# Side-chain changes in a minibinder against a Pseudomonas DUF7673 protein

The target is a DUF7673 domain-containing protein from Pseudomonas.

Target sequence: MDMATRSALEHLLALAERDTTQSSKVANFLLAWWNAPENGGFDFADLYGLNQQTASCCGVVFSWIAQNGATPEAIGYAPRFRALALKWHGIK

Starting binder: MMTPPEKLISLFDSLISVIQSIRENGNEDDRDKLSKLRADLSAVAEDSGDERLYEIYRRFFFKAPKK

Modelled complex:
């Protein structure tokens, strides 16, 4: 993963780990990528709740996912995503 | 010719732009663009024949029913 994409991902993770208005929507985006359980979801309406900087970070990460098809586990982020799922959904 | 991943990326970038425009202006033409982008995303994922891209579509754009 290139540095620009990693920086965007770190921004999203830091925001999702907080309890701001945007945090739950960013968590929906990140956990949709991880998708545990299988049918986790992000919705277009969630983008309305993100400021432009945050939405841009989602675009950068999404572009990388679409080109590489990797999972958070494949890039060493599994523990952090697991903690995020516990925070928002109680999923182990 | 754009590859299926490039089409998906382009459509997602357009989605972000359209949503920002709707928030700023409330333009009805932008709402029609949103509906079209939703349909185009579904079509790219389903028609690509790429199992990986279909899975990405399912994770990001297929809303699971709420309990």
């Amino acid at each position: 993963m290139d540095m620009a994409t990693r920086s965007a991902l770190e921004h999203l993770l830091a925001l999702a780990e907080r309890d701001t208005t945007q945090s739950s929507k960013v968590a929906n985006f990140l956990l949709a990528w991880w998708n545990a359980p299988e049918n986790g979801g992000f919705d277009f309406a969630d983008l309305y709740g993100l400021n432009q900087q945050t939405a841009s970070c989602c675009g950068v990460v999404f572009s990388w996912i679409a080109q590489n098809g990797a999972t958070p586990e494949a890039i060493g982020y599994a523990p952090r995503f697991r903690a995020l799922a516990l925070k928002w959904h109680g999923i182990k | 010719m754009m590859t299926p991943p490039e089409k998906l990326i382009s459509l997602f970038d357009s989605l972000i732009s359209v949503i920002q425009s709707i928030r700023e202006n409330g333009n009805e033409d932008d709402r029609d663009k949103l509906s079209k982008l939703r349909a185009d995303l579904s079509a790219v994922a389903e028609d690509s024949g790429d199992e990986r891209l279909y899975e990405i579509y399912r994770r990001f754009f297929f809303k699971a029913p709420k309990k």

All structures and outcomes here are computed rather than measured, with each effect inferred by comparing predicted interfaces.

## The end of helix 1 and the face of helix 3

Consider R23→K, which is predicted to improve binding. In binder helix 1, R23 packs against target Y48 and hydrogen-bonds to the backbone of target L50. Lysine keeps these contacts and also bonds to the Y48 backbone, so its compact amine may fit the site better. Elsewhere, binder I16, R59 and K66 gain contacts, while binder R38 loses its salt bridge to target D43. This variant becomes the reference, the best design so far, on which further changes are made.

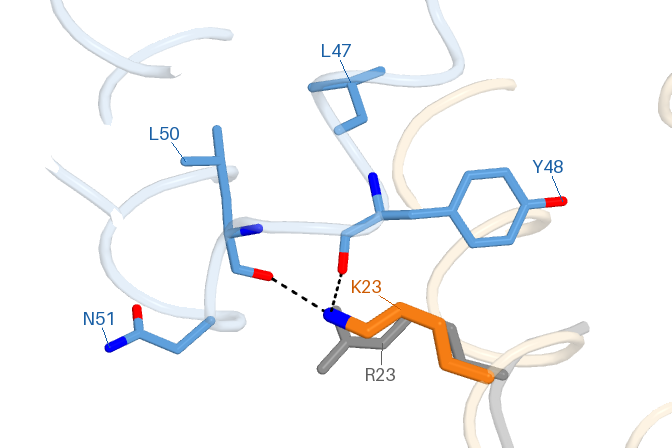
R23→K beside target L47, Y48, L50 and N51, with the old side chain gray, the new one orange and the target's residues blue. In every panel, a dashed line is a polar contact in that particular model; the discussion ignores those that don't recur across predictions.

Binding with K23→H/L53→R/F60→Y is predicted to worsen sharply, and no reliable complex emerges. In the reference, K23 bonds to the target backbone, L53 only grazes target A66, and F60 in helix 3 lies against target F29, A32, W33, F42, F62 and I65. A hydroxyl could be costly in that nonpolar patch, but the three changes cannot be separated. The reference stands.

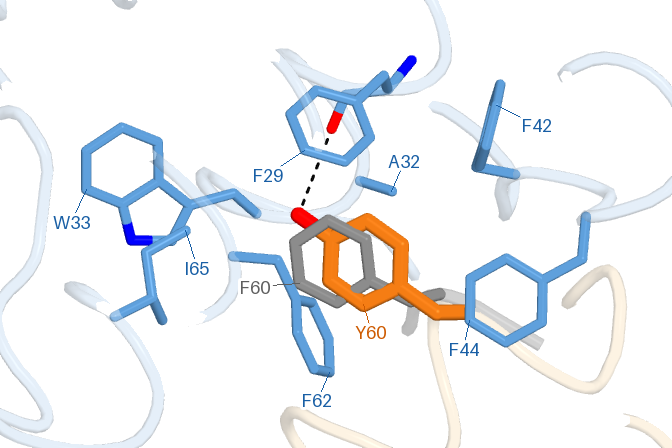
F60→Y among target F29, W33, F42, F62 and I65.

Now, when it comes to D13→Q/R38→K/I56→L, predicted binding stays about where it was. Q13 in helix 1 bonds to the backbone of target G59, which aspartate scarcely reaches. K38 in helix 2 rests on target F44 as arginine does, and leucine at binder position 56 trades target F62 for A66. New hydrogen bonds also appear elsewhere, yet there is no net gain, and the changes are not kept.

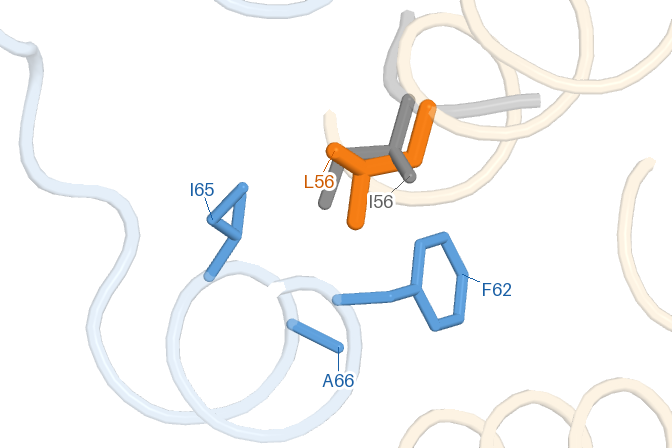
I56→L near target F62, I65 and A66.

## The helix ends and the C-terminal tail

The P5→V/K63→T/A64→I changes seem to help predicted binding. Near the start of helix 1, proline only brushes target A66, whereas valine packs on both A66 and Q67. In the binder's tail, T63 gives up the lysine's contacts with target G41 and D43. Its neighbor I64 engages where alanine does not, packing on target A36 and forming a backbone hydrogen bond with G41. Added nonpolar contact plausibly contributes, though no single change can be credited. All three enter the reference.

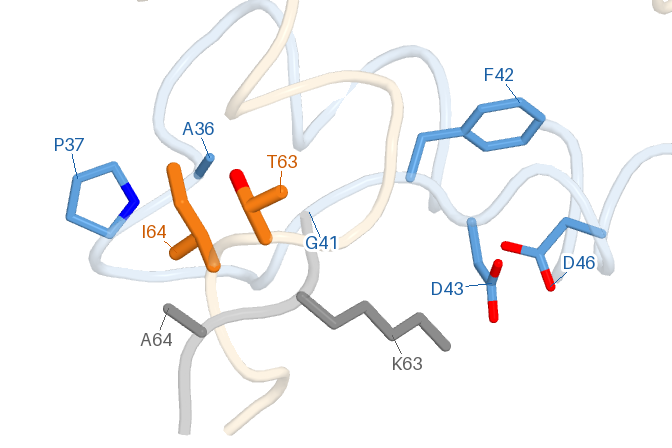
K63→T and A64→I beside target A36, P37, G41 and D43.

The F61→Q variant's predicted affinity sinks below the reference. F61, in helix 3, forms a backbone hydrogen bond with target F42, while glutamine only skims target F42, D43 and F44. Binder I16, I19 and I56 lose packing as well. Since glutamine has the same backbone groups, the ring probably matters by holding the helices in position. F61 stays.

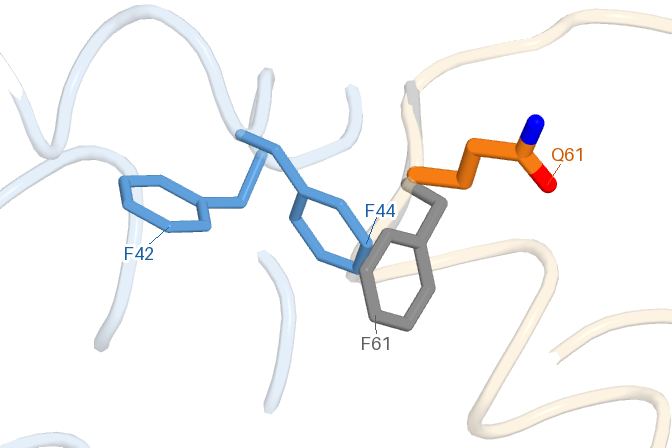
F61→Q next to target F42 and F44.

Consider K23→A/F60→M/K66→Q, which is predicted to weaken binding greatly and yields no dependable pose. Alanine cannot make the side-chain hydrogen bonds of K23. Methionine replaces the ring packed among target F29, W33, F42 and F62 with a flexible chain, and glutamine removes the charge that pairs binder K66 with target D46. Any of these could be responsible, and none is kept.

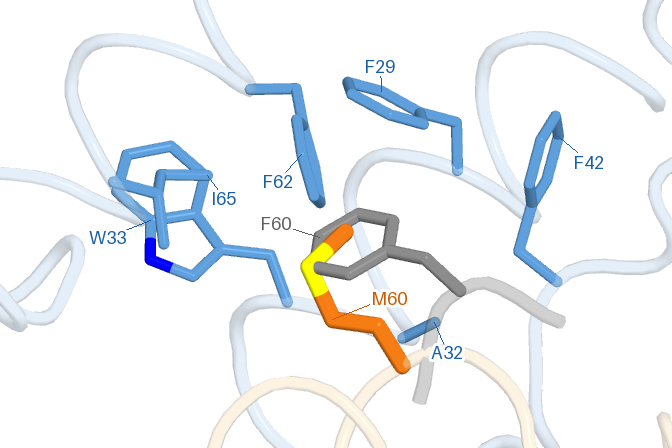
F60→M among target F29, W33, F42 and F62.

## Along helix 1

Binding with I16→D worsens severely in the prediction, with no credible placement of the binder. I16 packs against target L47 and A55. Aspartate probably fails because it brings a charge to a nonpolar surface, where it would shed water without finding a partner. The change is dropped.

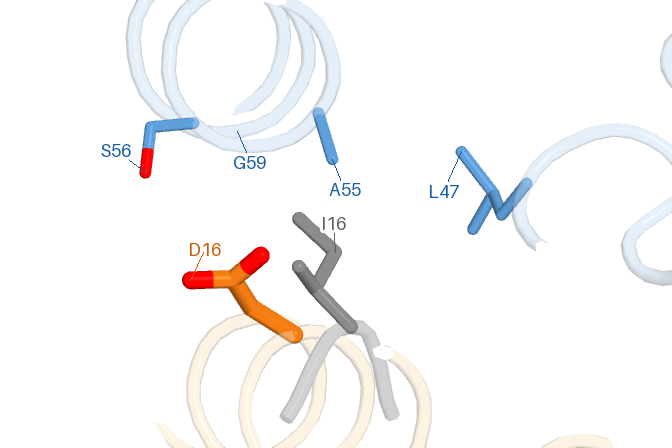
I16→D facing target L47, A55, S56 and G59.

Now, when it comes to F12→Y, predicted binding gets worse. Both rings pack on target G59 and F62, but in the variant the distant binder I64 loses its packing on target A36 and its bond to G41. The added hydroxyl may nudge the whole binder out of place, although the local contacts do not explain the loss. F12 is retained.

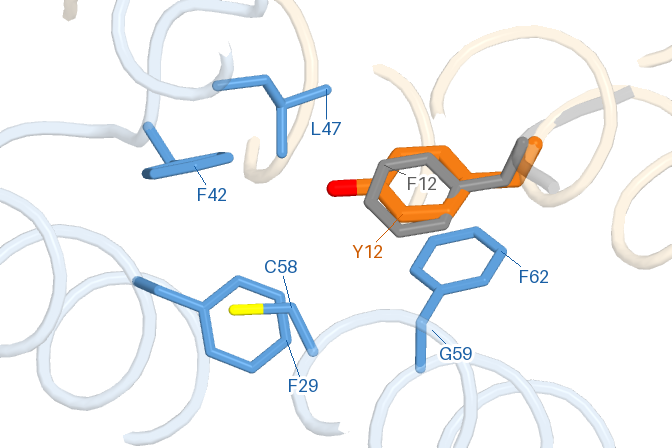
F12→Y near target F29, C58, G59 and F62.

The K23→H change, made alone, seems to hurt predicted binding. Histidine still packs on target Y48 but no longer bonds to the backbones of Y48 and L50, and binder Q20 loses touch with target Q52. Lysine and arginine both reach the backbone here, which suggests a need for a long, flexible hydrogen-bond donor. The decline is milder than with K23→H/L53→R/F60→Y, so the other changes in that variant probably did additional harm. K23 stays.

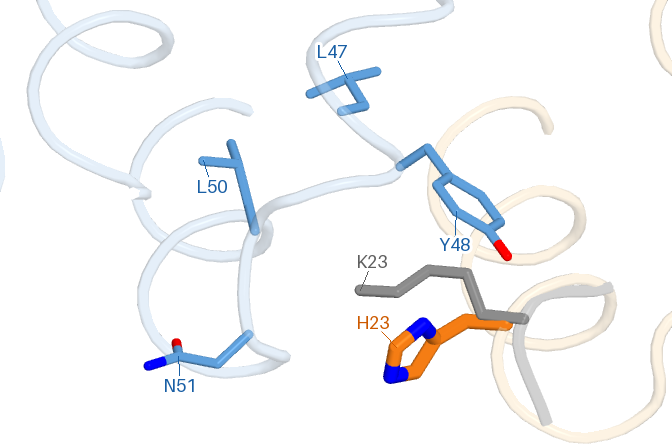
K23→H beside target L47, Y48, L50 and N51.

## The tail and the middle of helix 1

The I64→V variant's affinity is predicted to fall below the reference. I64 packs on target A36 and bonds through its backbone to G41, whereas valine makes only glancing contact with A36, G40 and G41. Losing one carbon apparently shortens the side chain enough to loosen the tail. Binder F60 gains contact with target I65, but this does not compensate, and isoleucine remains.

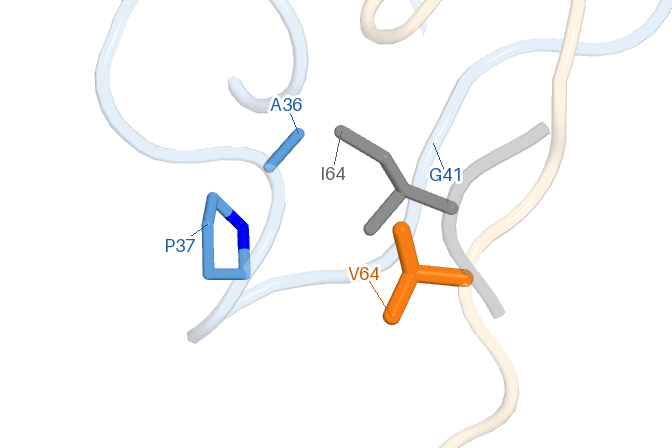
I64→V near target A36, P37 and G41.

Consider I16→F, which is expected to reduce binding substantially. The ring keeps contact with target A55 but exchanges L47 for Q52, and binder Q20 loses its own contact with Q52. Together with the aspartate result, this suggests that the site selects for shape as well as nonpolar character, with a ring too bulky to sit where isoleucine does. The reference is unchanged.

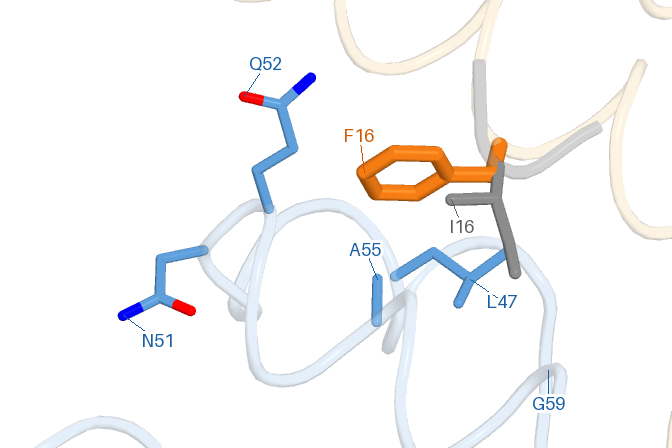
I16→F among target L47, Q52, A55 and G59.

Binding with P65→Y is predicted to improve. Proline in the binder's tail lies only loosely beside target G40 and G41. Tyrosine packs on target A36, P37 and G40 and forms a backbone hydrogen bond with G41, taking over the role of binder I64, which loses its contacts there. The broad ring probably covers this surface better, and tyrosine also supplies the backbone NH that proline lacks. Elsewhere, binder F12 gains target F29 and binder T63 gains target D43. This variant becomes the reference.

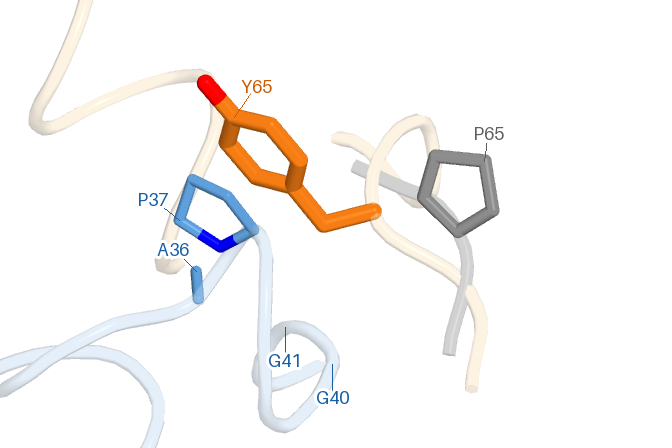
P65→Y beside target A36, P37, G40 and G41.

Now, when it comes to F12→L, predicted binding gets much worse, and the model finds no convincing complex. F12 now lies against target F29, G59 and F62. Glycine has no side chain, so it likely leaves room for a flat ring between the target's aromatic residues. Leucine is nonpolar too, but probably too small and branched to fill that space. It is not kept.

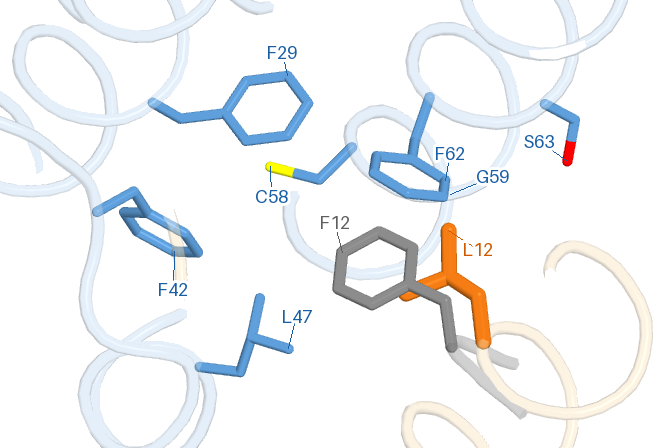
F12→L among target F29, F42, G59 and F62.

The F12→H/Q20→N/T63→N changes seem to hurt predicted binding. H12 keeps target F62 but loses F29 and G59. N20 packs on target Q52 as glutamine does, and N63 keeps target D43 while adding packing and a hydrogen bond at G41. Binder F60 also loses target F42. The smaller, more polar ring at position 12 is the likeliest cause given the other results there, but this variant does not isolate it. The reference stands.

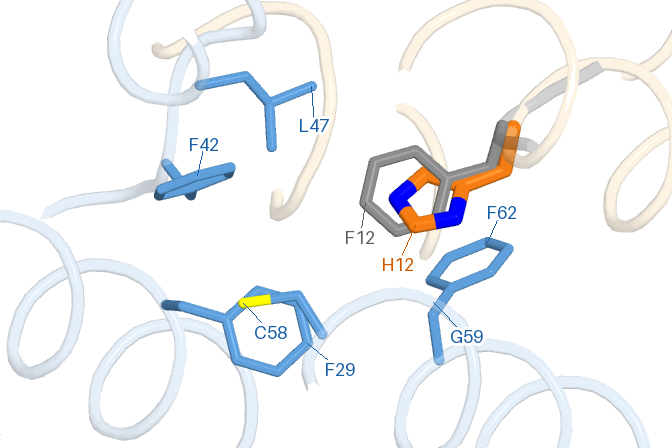
F12→H among target F29, F42, G59 and F62.

The I19→T variant's predicted affinity stays roughly level with the reference. I19 packs on target F44, L47 and Y48, while threonine makes only faint contact with L47 and Y48. Binder F12 picks up target C58, but the contacts do not clearly explain why the lost packing costs so little. With no gain, I19 is retained.

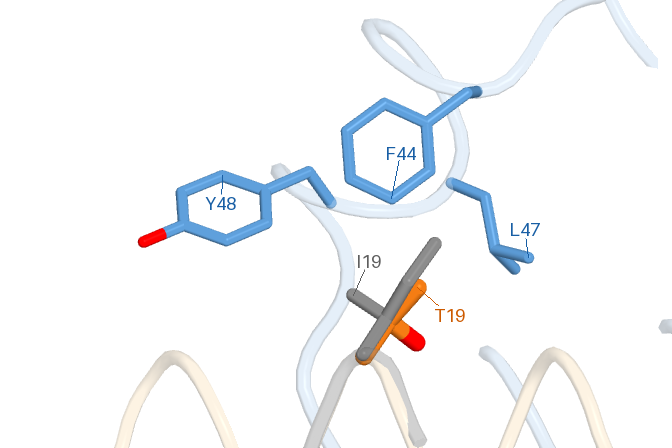
I19→T facing target F44, L47 and Y48.

Consider Y65→H, which is predicted to weaken binding sharply. Histidine holds no lasting contact with the target, so the packing on A36, P37 and G40 and the bond to G41 all disappear. Binder F12 loses target F29, and binder R59 loses target A32 and F42 while gaining a bond to the W34 backbone. Histidine has a backbone NH too, so the larger tyrosine side chain appears to be what secures the tail. Y65 stays.

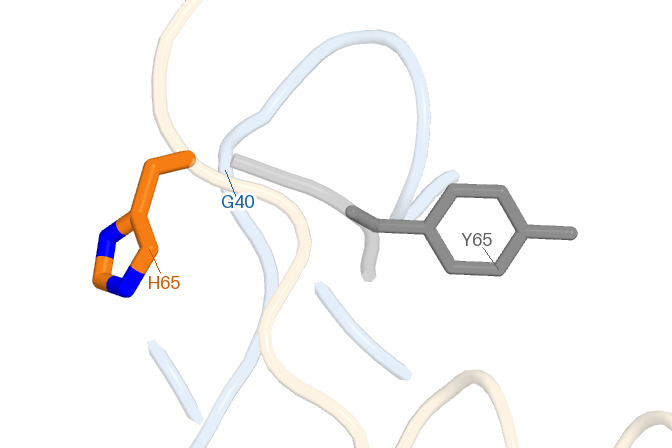
Y65→H near target G40, with the old binder laid onto the new pose.

## The whole interface

The best design is the reference carrying P5→V/R23→K/K63→T/A64→I/P65→Y. Its interface is modelled with confidence, and it is predicted to bind far better than the starting binder.

Final binder: MMTPVEKLISLFDSLISVIQSIKENGNEDDRDKLSKLRADLSAVAEDSGDERLYEIYRRFFFTIYKK

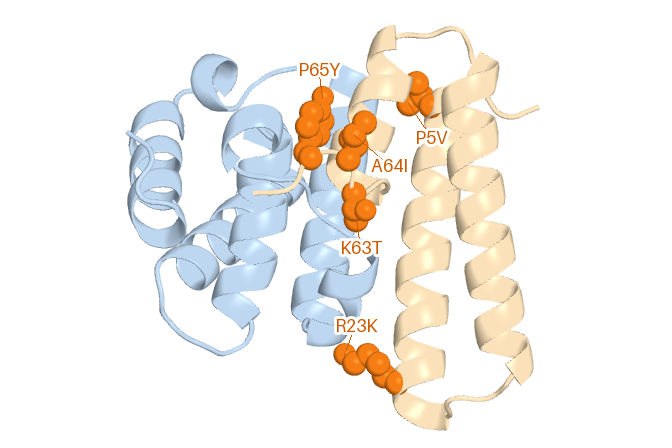
The final complex, with the target pale blue, the binder pale orange and the side chains that differ from the start as orange spheres.

Along binder helix 1, the predictions favor nonpolar side chains of closely matched shape: phenylalanine at 12 against target F29, G59 and F62, and isoleucine at 16 against target L47 and A55. Position 23 does best with lysine, which reaches the backbones of target Y48 and L50. Position 19 is more forgiving and tolerates threonine.

In helix 3, phenylalanine is preferred to glutamine at 61. F60 occupies the target's aromatic patch at F29, W33, F42 and F62 and is prudent to keep, although it is changed only in combination. In the tail, the predictions favor tyrosine at 65, lying on target A36, P37 and G40 with its backbone bonded to G41. Isoleucine beats valine at 64 when tested before Y65 is present, while V5 and T63 are supported only as part of a group.

The predictions argue against a negative charge or a bulky ring at binder position 16, against leucine or a more polar ring at 12, and against histidine at 23 or 65.